User: The target is a KTSC domain-containing protein from Sphingomonadales, possibly just one domain of it, and the binder is a nanobody.

Target: MRAAKLNSSAIARILYDDEARTLSIWFHGSGRYVYFDVPREVFDSLRDAPSAGLYFRDKVKGRYRCISDPDRKRFRPADAA

Starting design: QVKLQESGGGLVQPGGSLRLSCASSVPIFRDSAFGWYRQAPGKQRELVAGIQPDGITNYADSVKGRFTISRDDAKNTVFLQMNSLTTEDTAVYYCNAAILIGGIPYQYWGQGTQVTVSS

Structure prediction before any mutation:
């Protein structure tokens, strides 16, 4: 599991599962969104982007299937374990 | 046991149409996301079309306007309508289901159905 806290007005935290190839995103004020079949380099680029919100809009949004996980509203240390 | 079974593939002329079906026995069909992937010889598998539980769809740029993914929750079936086919659409097409169970992601794959676009 690879986790990052972002300094972004849109995205609070991201988590990548290398085995599942999933990208989890916690937007500010919402629960977890899970994006499926996401390449590792997309996580790395989102983490390092000058604007994570713009990178998400241009390279993630609408490109990968997504499931909302509303019951997981906050990132927890166990999510990265 | 989760099973995904594709059908509707075959041989079609350029400009023709096919409709693929994917019968699914996933535990919670309504809460699953589905996708159609394709793999041509010598190429990597690519997502062609996806549909989320809320009905939002996504498409590869190469198929936008020609392909339509849909789901029928009453029949536990996902469809891919393929119009204006070209030889570059020739591939094995796979159905994929993605779901969260207890917040844990799972994916399931069908065995694939061949689509061949040839004169």
């Amino acid at each position: 599991m690879r986790a990052a806290k972002l300094n972004s007005s849109a995205i609070a935290r991201i988590l990548y599962d290398d085995e599942a190839r999933t990208l989890s995103i916690w937007f500010h004020g919402s629960g977890r969104y899970v994006y499926f079949d996401v390449p590792r380099e997309v996580f790395d680029s989102l983490r390092d982007a000058p604007s994570a919100g713009l990178y998400f809009r241009d390279k993630v949004k609408g490109r990968y299937r997504c499931i909302s996980d509303p019951d997981r509203k906050r990132f927890r240390p166990a999510d990265a374990a | 046991q989760v099973k995904l079974q594709e059908s509707g593939g075959g041989l079609v002329q350029p400009g023709g149409s096919l409709r693929l079906s994917c019968a699914s026995s996933v535990p919670i069909f309504r809460d699953s996301a589905f996708g159609w992937y394709r793999q041509a010889p010598g190429k990597q598998r690519e997502l062609v079309a996806g549909i989320q539980p809320d009905g939002i769809t996504n498409y590869a740029d190469s198929v936008k306007g020609r392909f339509t993914i849909s789901r029928d929750d009453a029949k536990n079936t996902v469809f891919l309508q393929m119009n204006s086919l070209t030889t570059e659409d020739t591939a094995v097409y796979y159905c994929n289901a993605a779901i969260l169970i207890g917040g844990i992601p799972y994916q399931y794959w069908g065995q694939g159905t061949q689509v061949t676009v040839s004169s």

How does the starting design sit?

Reply: Every structure and outcome here comes from prediction, with nothing measured in an assay. Numbering is sequential along each chain, not an antibody scheme.

The nanobody's CDR3 lies across the target's strands: Ala98, Pro105 and Gln107 rest on target Phe36, and Leu100 on target Val34, Ile67 and Asp69. Binder Ala33 in CDR1 and Pro53 in CDR2 also meet target Ile67, while binder Gln52 hydrogen-bonds to the backbone of target Cys66. Arg65, in a target loop, hydrogen-bonds with the binder's Asn96, Gln107 and framework Tyr37, which also bonds to target Asp37.

User: The first trial edits the binder with Asn58→Leu/Asn96→Asp/Gly103→Gln. Is complex formation predicted to be favoured or disfavoured?

Reply: Neither; it is predicted to be about unchanged, so the start remains the running best. Leu58 extends its position's contact from target Gly62 to Tyr64 and Arg65. Asp96 trades hydrogen bonds to target Arg65 for a salt bridge, and Gln103 keeps the backbone bond to target Arg32. Binder Gln107 leaves target Phe36, so gains and losses may cancel.

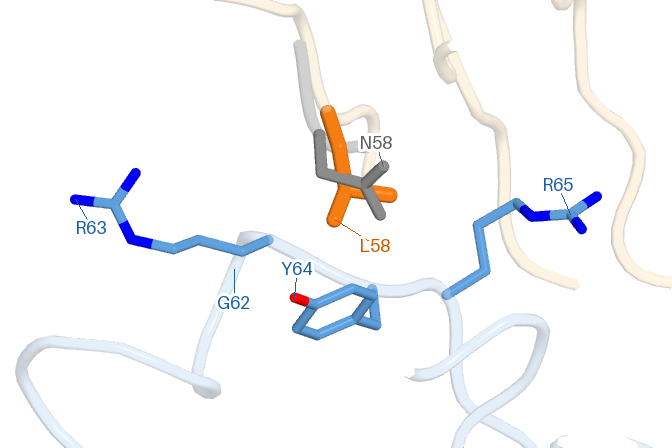
Asn58→Leu beside target Gly62, Arg63, Tyr64 and Arg65, with the old side chain gray, the new one orange and target residues blue. These views use one predicted model apiece and draw its polar contacts as dashes; only those that persist from model to model count as bonds in the text.

User: Claim: the Ile99→Thr/Gly102→Arg variant and the running best bind about equally. True or false?

Reply: False; the variant is predicted to bind better and becomes the running best. In CDR3, Thr99 only grazes target Phe36 and Ile67, as isoleucine did. Position 102 goes from brushing target Arg72 to hydrogen-bonding with it through the binder's backbone. That may help anchor the loop, though neither edit is tested alone.

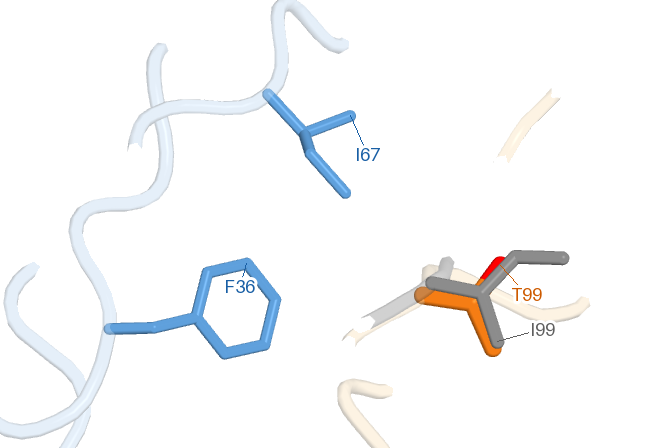
Ile99→Thr near target Phe36 and Ile67.

User: Statement: Ala33→Gly/Pro105→Trp would impair recognition of the target. True?

Reply: True, predicted recognition is badly impaired, and no reliable pose emerges. Binder Ala33 rested on target Arg65 and Ile67, and Pro105 on target Thr22 and Phe36. Glycine removes a methyl group, while tryptophan replaces a compact, rigid ring with a bulky one; either could spoil the fit.

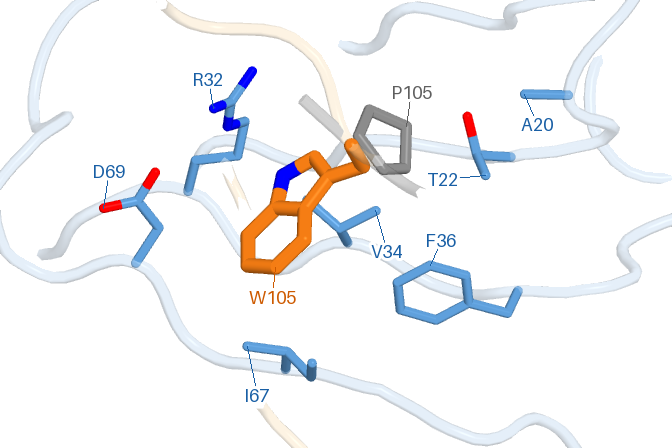
Pro105→Trp with target Thr22, Val34, Phe36 and their neighbours.

User: Do the predictions favour or disfavour complex formation with Gly35→Tyr/Tyr106→Thr?

Reply: They strongly disfavour it. Gly35 in CDR1 only skimmed target Arg65; tyrosine presses against it and bonds to the target's Cys66 backbone. Position 106 stays marginal to target Phe36. Despite some added contacts, binder Ala33 loses its packing and binder Tyr37 its bond to target Asp37, suggesting that the large ring displaces its neighbours.

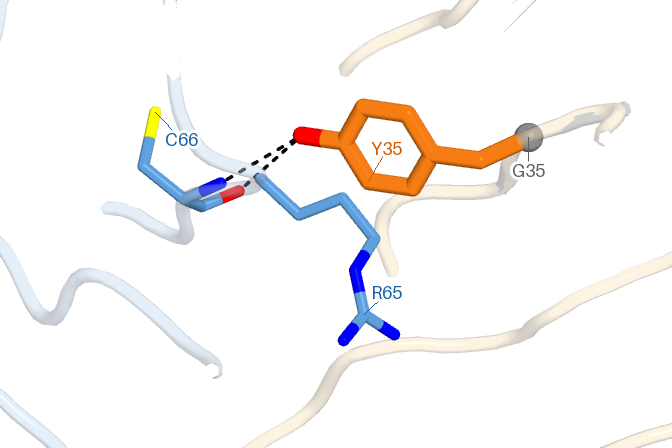
Gly35→Tyr beside target Arg65 and Cys66, with the old binder laid onto the new pose.

User: Claim: Ile51→Val/Pro53→Gly/Pro105→Gly leaves binding about equal. True or false?

Reply: False; predicted binding is far worse. Binder position 51 loses its faint touch on target Arg65, and Gly53 lets go of target Ile67. Gly105 merely brushes target Ala20 and Phe36, where proline sat firmly on Thr22 and Phe36. Replacing both prolines plausibly costs nonpolar contact and loop stiffness.

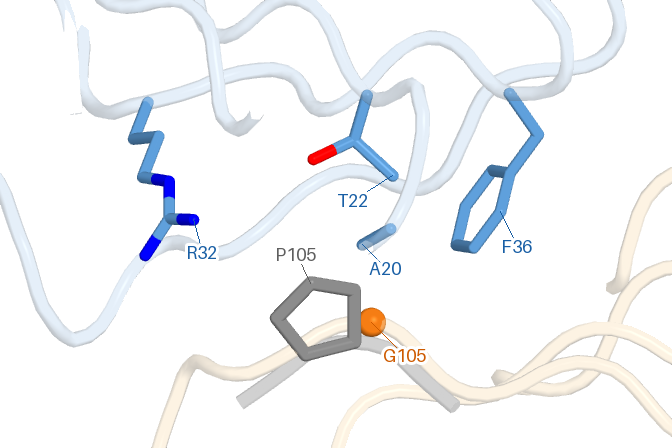
Pro105→Gly near target Ala20, Thr22, Arg32 and Phe36.

User: Statement: Pro53→Val/Leu100→Phe would impair recognition. True?

Reply: True, the predicted loss is large, with no dependable pose. Binder Pro53 and Leu100 both lay against target Ile67. The replacements are still hydrophobic, so shape may matter here, but the blame cannot be divided.

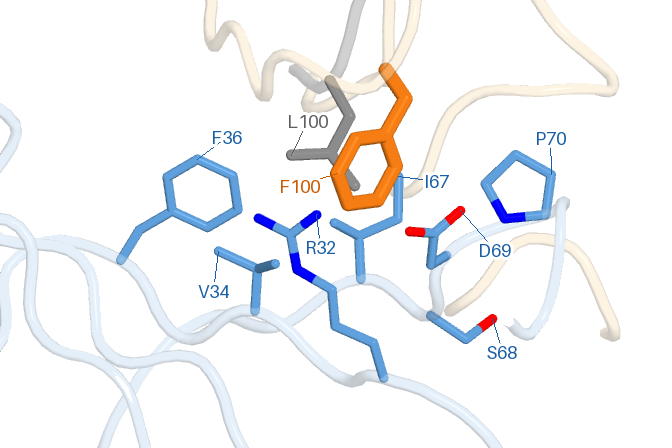
Leu100→Phe with target Val34, Ile67, Asp69 and surrounding residues.

User: Is complex formation expected to be favoured or disfavoured by Asp31→Lys/Gln52→Asn?

Reply: Favoured in the prediction, and both edits join the running best. Lys31 in CDR1 grazes target Ile67, as aspartate did. The shorter Asn52 keeps the bond to the target's Cys66 backbone and adds packing on target Arg65. Binder Asn58 now meets target Arg63, and Gln107 bonds to target Asp37 and Arg65. A closer-fitting amide is a plausible reason, though the charge reversal could contribute.

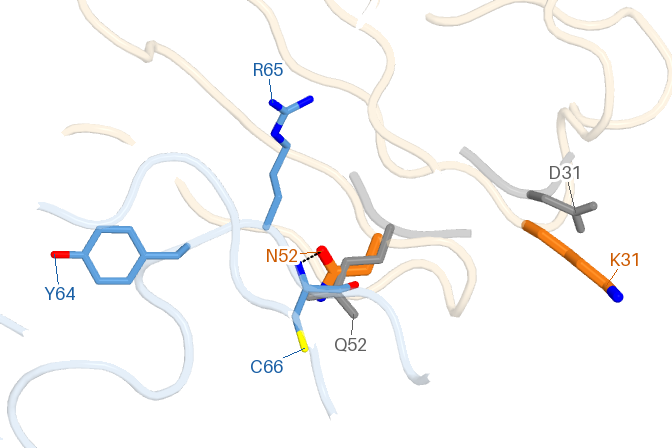
Gln52→Asn and Asp31→Lys, with target Tyr64, Arg65 and Cys66.

User: Claim: the Asn96→Gly/Ala98→Phe/Gly103→Trp variant binds about as well as the running best. True or false?

Reply: False; it is predicted to bind far worse. Phe98 reaches target Arg65 as well as Phe36, and Trp103 adds packing on target Asp71 and Arg72. But Gly96 no longer holds target Arg65, binder Tyr37 loses its hydrogen bonds, and Arg102 loses its own to target Arg72. Extra aromatic surface apparently cannot replace that polar network.

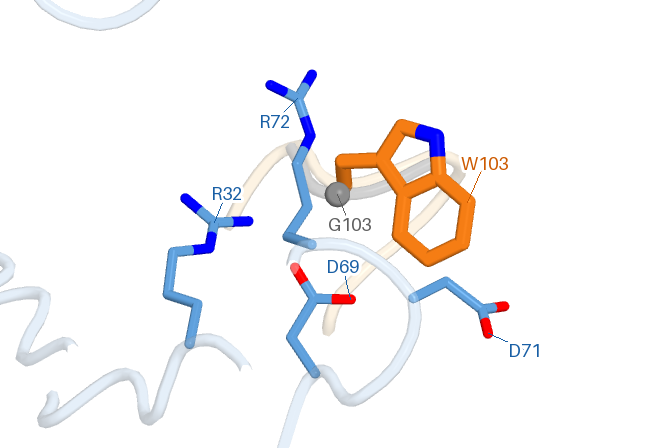
Gly103→Trp near target Arg32, Asp69, Asp71 and Arg72.

User: Statement: Ser32→Ala/Ile104→Thr would impair recognition. True?

Reply: Not true; predicted recognition stays about steady, and the running best is unchanged. Binder Ser32 only brushed target Ile67, and neither Ala32 nor either residue at 104 makes lasting contact, so little seems to be at stake.

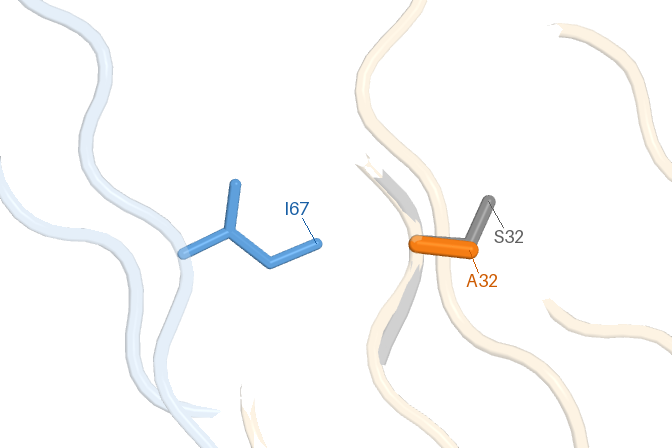
Ser32→Ala near target Ile67.

User: Is complex formation predicted to be favoured or disfavoured by Ser32→Ala/Ile56→Gly/Gln107→Thr?

Reply: Favoured in the prediction, making this the running best. Ala32 stays off the target, as does CDR2 position 56 before and after. Thr107 keeps the packing on target Phe36 but gives up hydrogen bonds to target Asp37 and Arg65, while binder Asn58 gains contact with target Tyr64. These contacts do not clearly explain the gain.

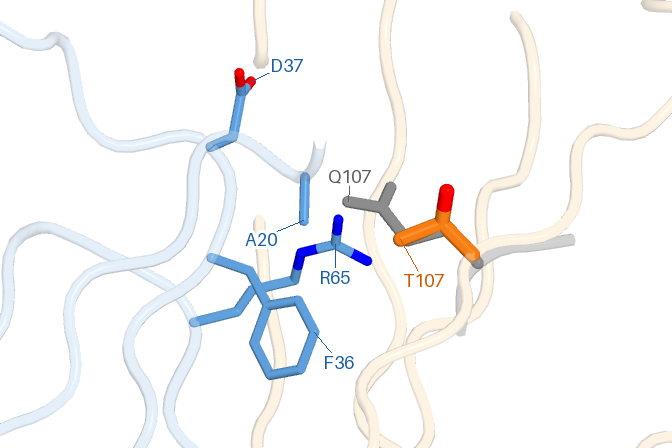
Gln107→Thr with target Ala20, Phe36, Asp37 and Arg65.

User: Claim: Gly35→Trp/Ala97→Asp leaves binding about equal. True or false?

Reply: False; modelled binding is far worse. Both binder positions only skimmed target Arg65. Trp35 now leans on it, while Asp97 forms no salt bridge. The pose shifts, binder Ala33 and Asn52 come off target Arg65, and Asn52 loses its bond to target Cys66. As with tyrosine, position 35 seems short of room.

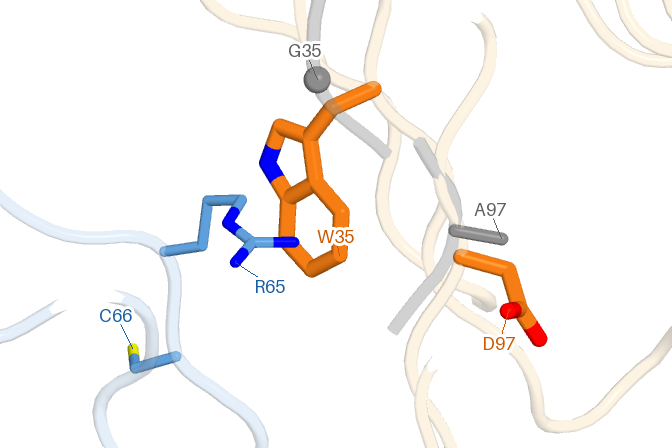
Gly35→Trp and Ala97→Asp beside target Arg65 and Cys66.

User: Statement: Gly35→Asp/Asn52→Phe/Asn58→Leu would impair recognition. True?

Reply: True, predicted recognition falls sharply and no pose is trustworthy. Binder Asn52 and Asn58 bonded to the target backbone at Cys66 and Arg63, which phenylalanine and leucine side chains cannot do. Leu58 was tolerated in an earlier combination, so suspicion falls more on positions 35 and 52.

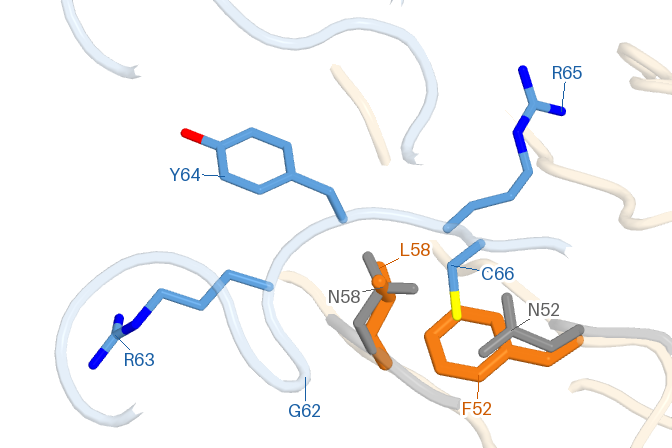
Asn58→Leu and Asn52→Phe along the target stretch from Gly62 to Cys66.

User: Do the predictions favour or disfavour complex formation with Asn52→Val/Asn58→Met/Asn96→Glu?

Reply: They disfavour it. Val52 still meets target Arg65, and Met58 lies on target Tyr64 and Arg65, but both bonds to the target backbone disappear. Glu96 replaces hydrogen bonds to target Arg65 with a salt bridge, which apparently does not compensate.

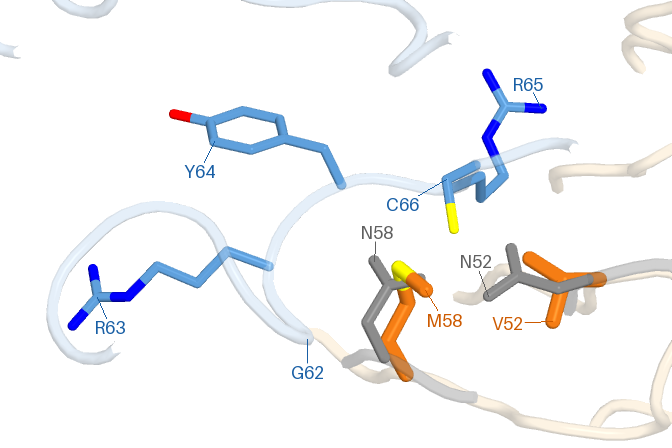
Asn58→Met and Asn52→Val along the target stretch from Gly62 to Cys66.

User: Claim: the Gly50→Val/Ile51→Asp/Ala98→Gln variant and the running best bind about equally. True or false?

Reply: False; the variant is predicted to bind far worse and finds no convincing pose. Binder positions 50 and 51 only grazed target Arg65, while Ala98 sat on target Phe36. Valine and glutamine may crowd the interface, and aspartate could disturb the fold at a position that usually faces inward.

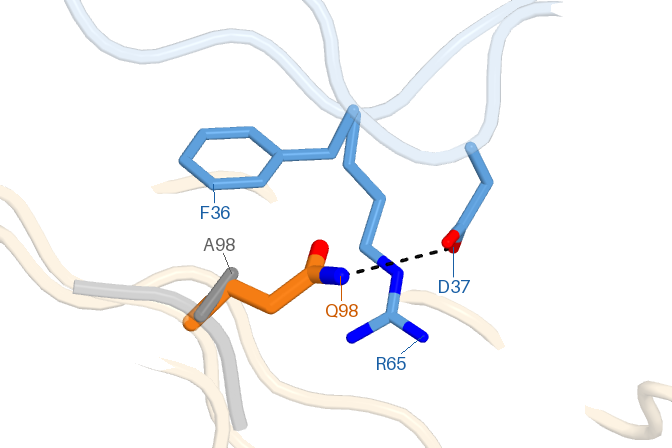
Ala98→Gln near target Phe36, Asp37 and Arg65.

User: Statement: Asn96→Phe/Ala98→Leu would impair recognition. True?

Reply: True, the predicted impairment is severe, leaving no reliable pose. Phenylalanine cannot reproduce binder Asn96's side-chain bond to target Arg65, and leucine may be too large for Ala98's place against target Phe36.

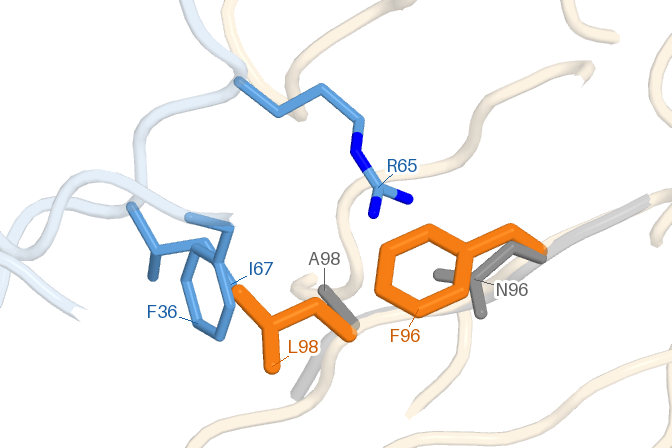
Ala98→Leu and Asn96→Phe near target Phe36, Arg65 and Ile67, with the variant laid onto the earlier design's pose.

User: Is complex formation expected to be favoured or disfavoured by Pro53→Val/Ala97→Trp/Pro105→Gln?

Reply: Strongly disfavoured in the prediction. Val53 loses proline's contact with target Ile67, and Trp97 loses alanine's light touch on target Arg65. Gln105 only skims the target's Thr22 and Phe36 patch, and binder Thr107 leaves that ring too. This again suggests that the prolines suit these surfaces.

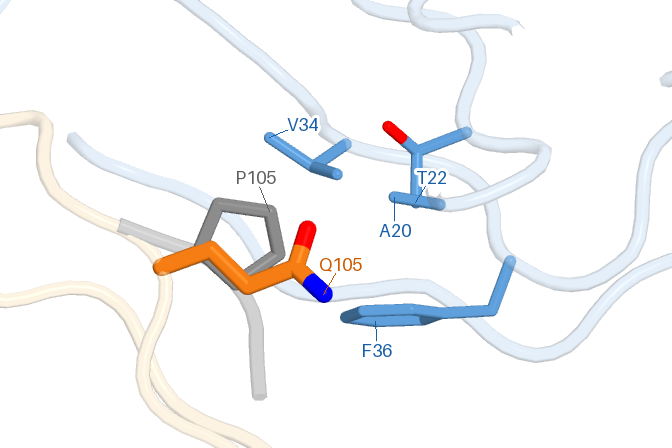
Pro105→Gln with target Ala20, Thr22, Val34 and Phe36.

User: Claim: Asn52→Ser/Asn96→Pro leaves binding about equal. True or false?

Reply: False; computed binding is far worse. Ser52 scarcely reaches target Cys66, and Pro96, lacking both a polar side chain and a backbone NH, releases target Arg65. The pose shifts, and binder Asn58 loses target Arg63 and Tyr64. Serine is polar but probably too short.

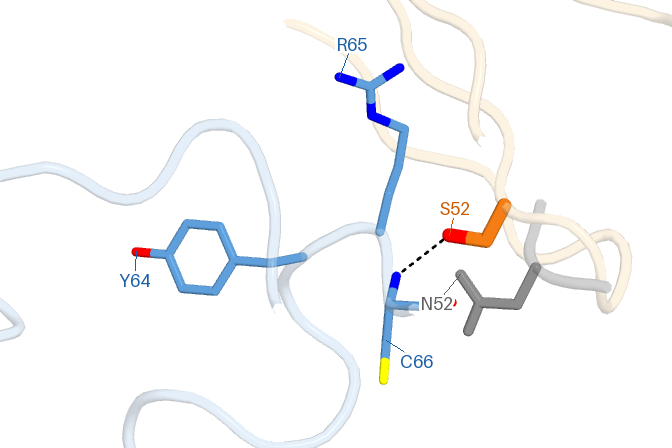
Asn52→Ser beside target Tyr64, Arg65 and Cys66.

User: Which design is best overall?

Reply: The one carrying Asp31→Lys/Ser32→Ala/Gln52→Asn/Ile56→Gly/Ile99→Thr/Gly102→Arg/Gln107→Thr. It is predicted to bind far better than the start, with a confidently modelled interface.

Final design: QVKLQESGGGLVQPGGSLRLSCASSVPIFRKAAFGWYRQAPGKQRELVAGINPDGGTNYADSVKGRFTISRDDAKNTVFLQMNSLTTEDTAVYYCNAATLIRGIPYTYWGQGTQVTVSS

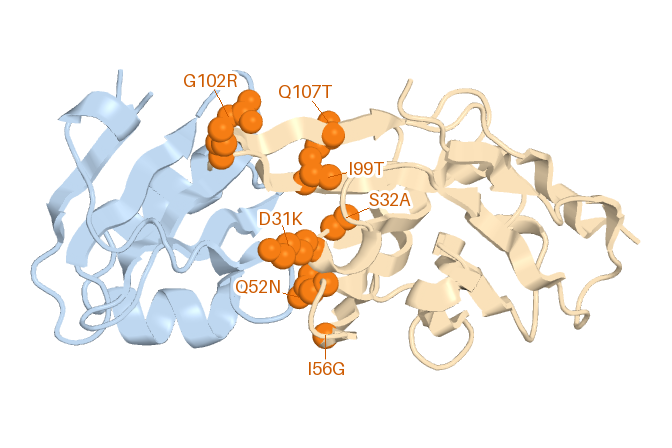
The final complex, with the target pale blue, the binder pale orange and side chains that differ from the start as orange spheres.

User: What does this target want from a binder?

Reply: The predictions favour polar partners around the target's Arg65 loop: binder Tyr37 and Asn96 for Arg65 itself, and the short amides of Asn52 and Asn58 for the target backbone at Cys66 and Arg63. Aspartate at 96 appears tolerable, with no evident gain.

On the target's strands they favour compact nonpolar side chains: binder Ala33, Pro53 and Leu100 around target Ile67, and Ala98 and Pro105, joined by Thr107, on target Phe36. Binder Arg102 and Gly103 add bonds from their backbone to target Arg72 and Arg32.

They disfavour designs that enlarge binder Gly35 or Ala98, replace either interface proline, or remove hydrogen bonding at 52 or 96, even when new contacts appear. Since the edits come in groups, these single-position preferences remain inferences.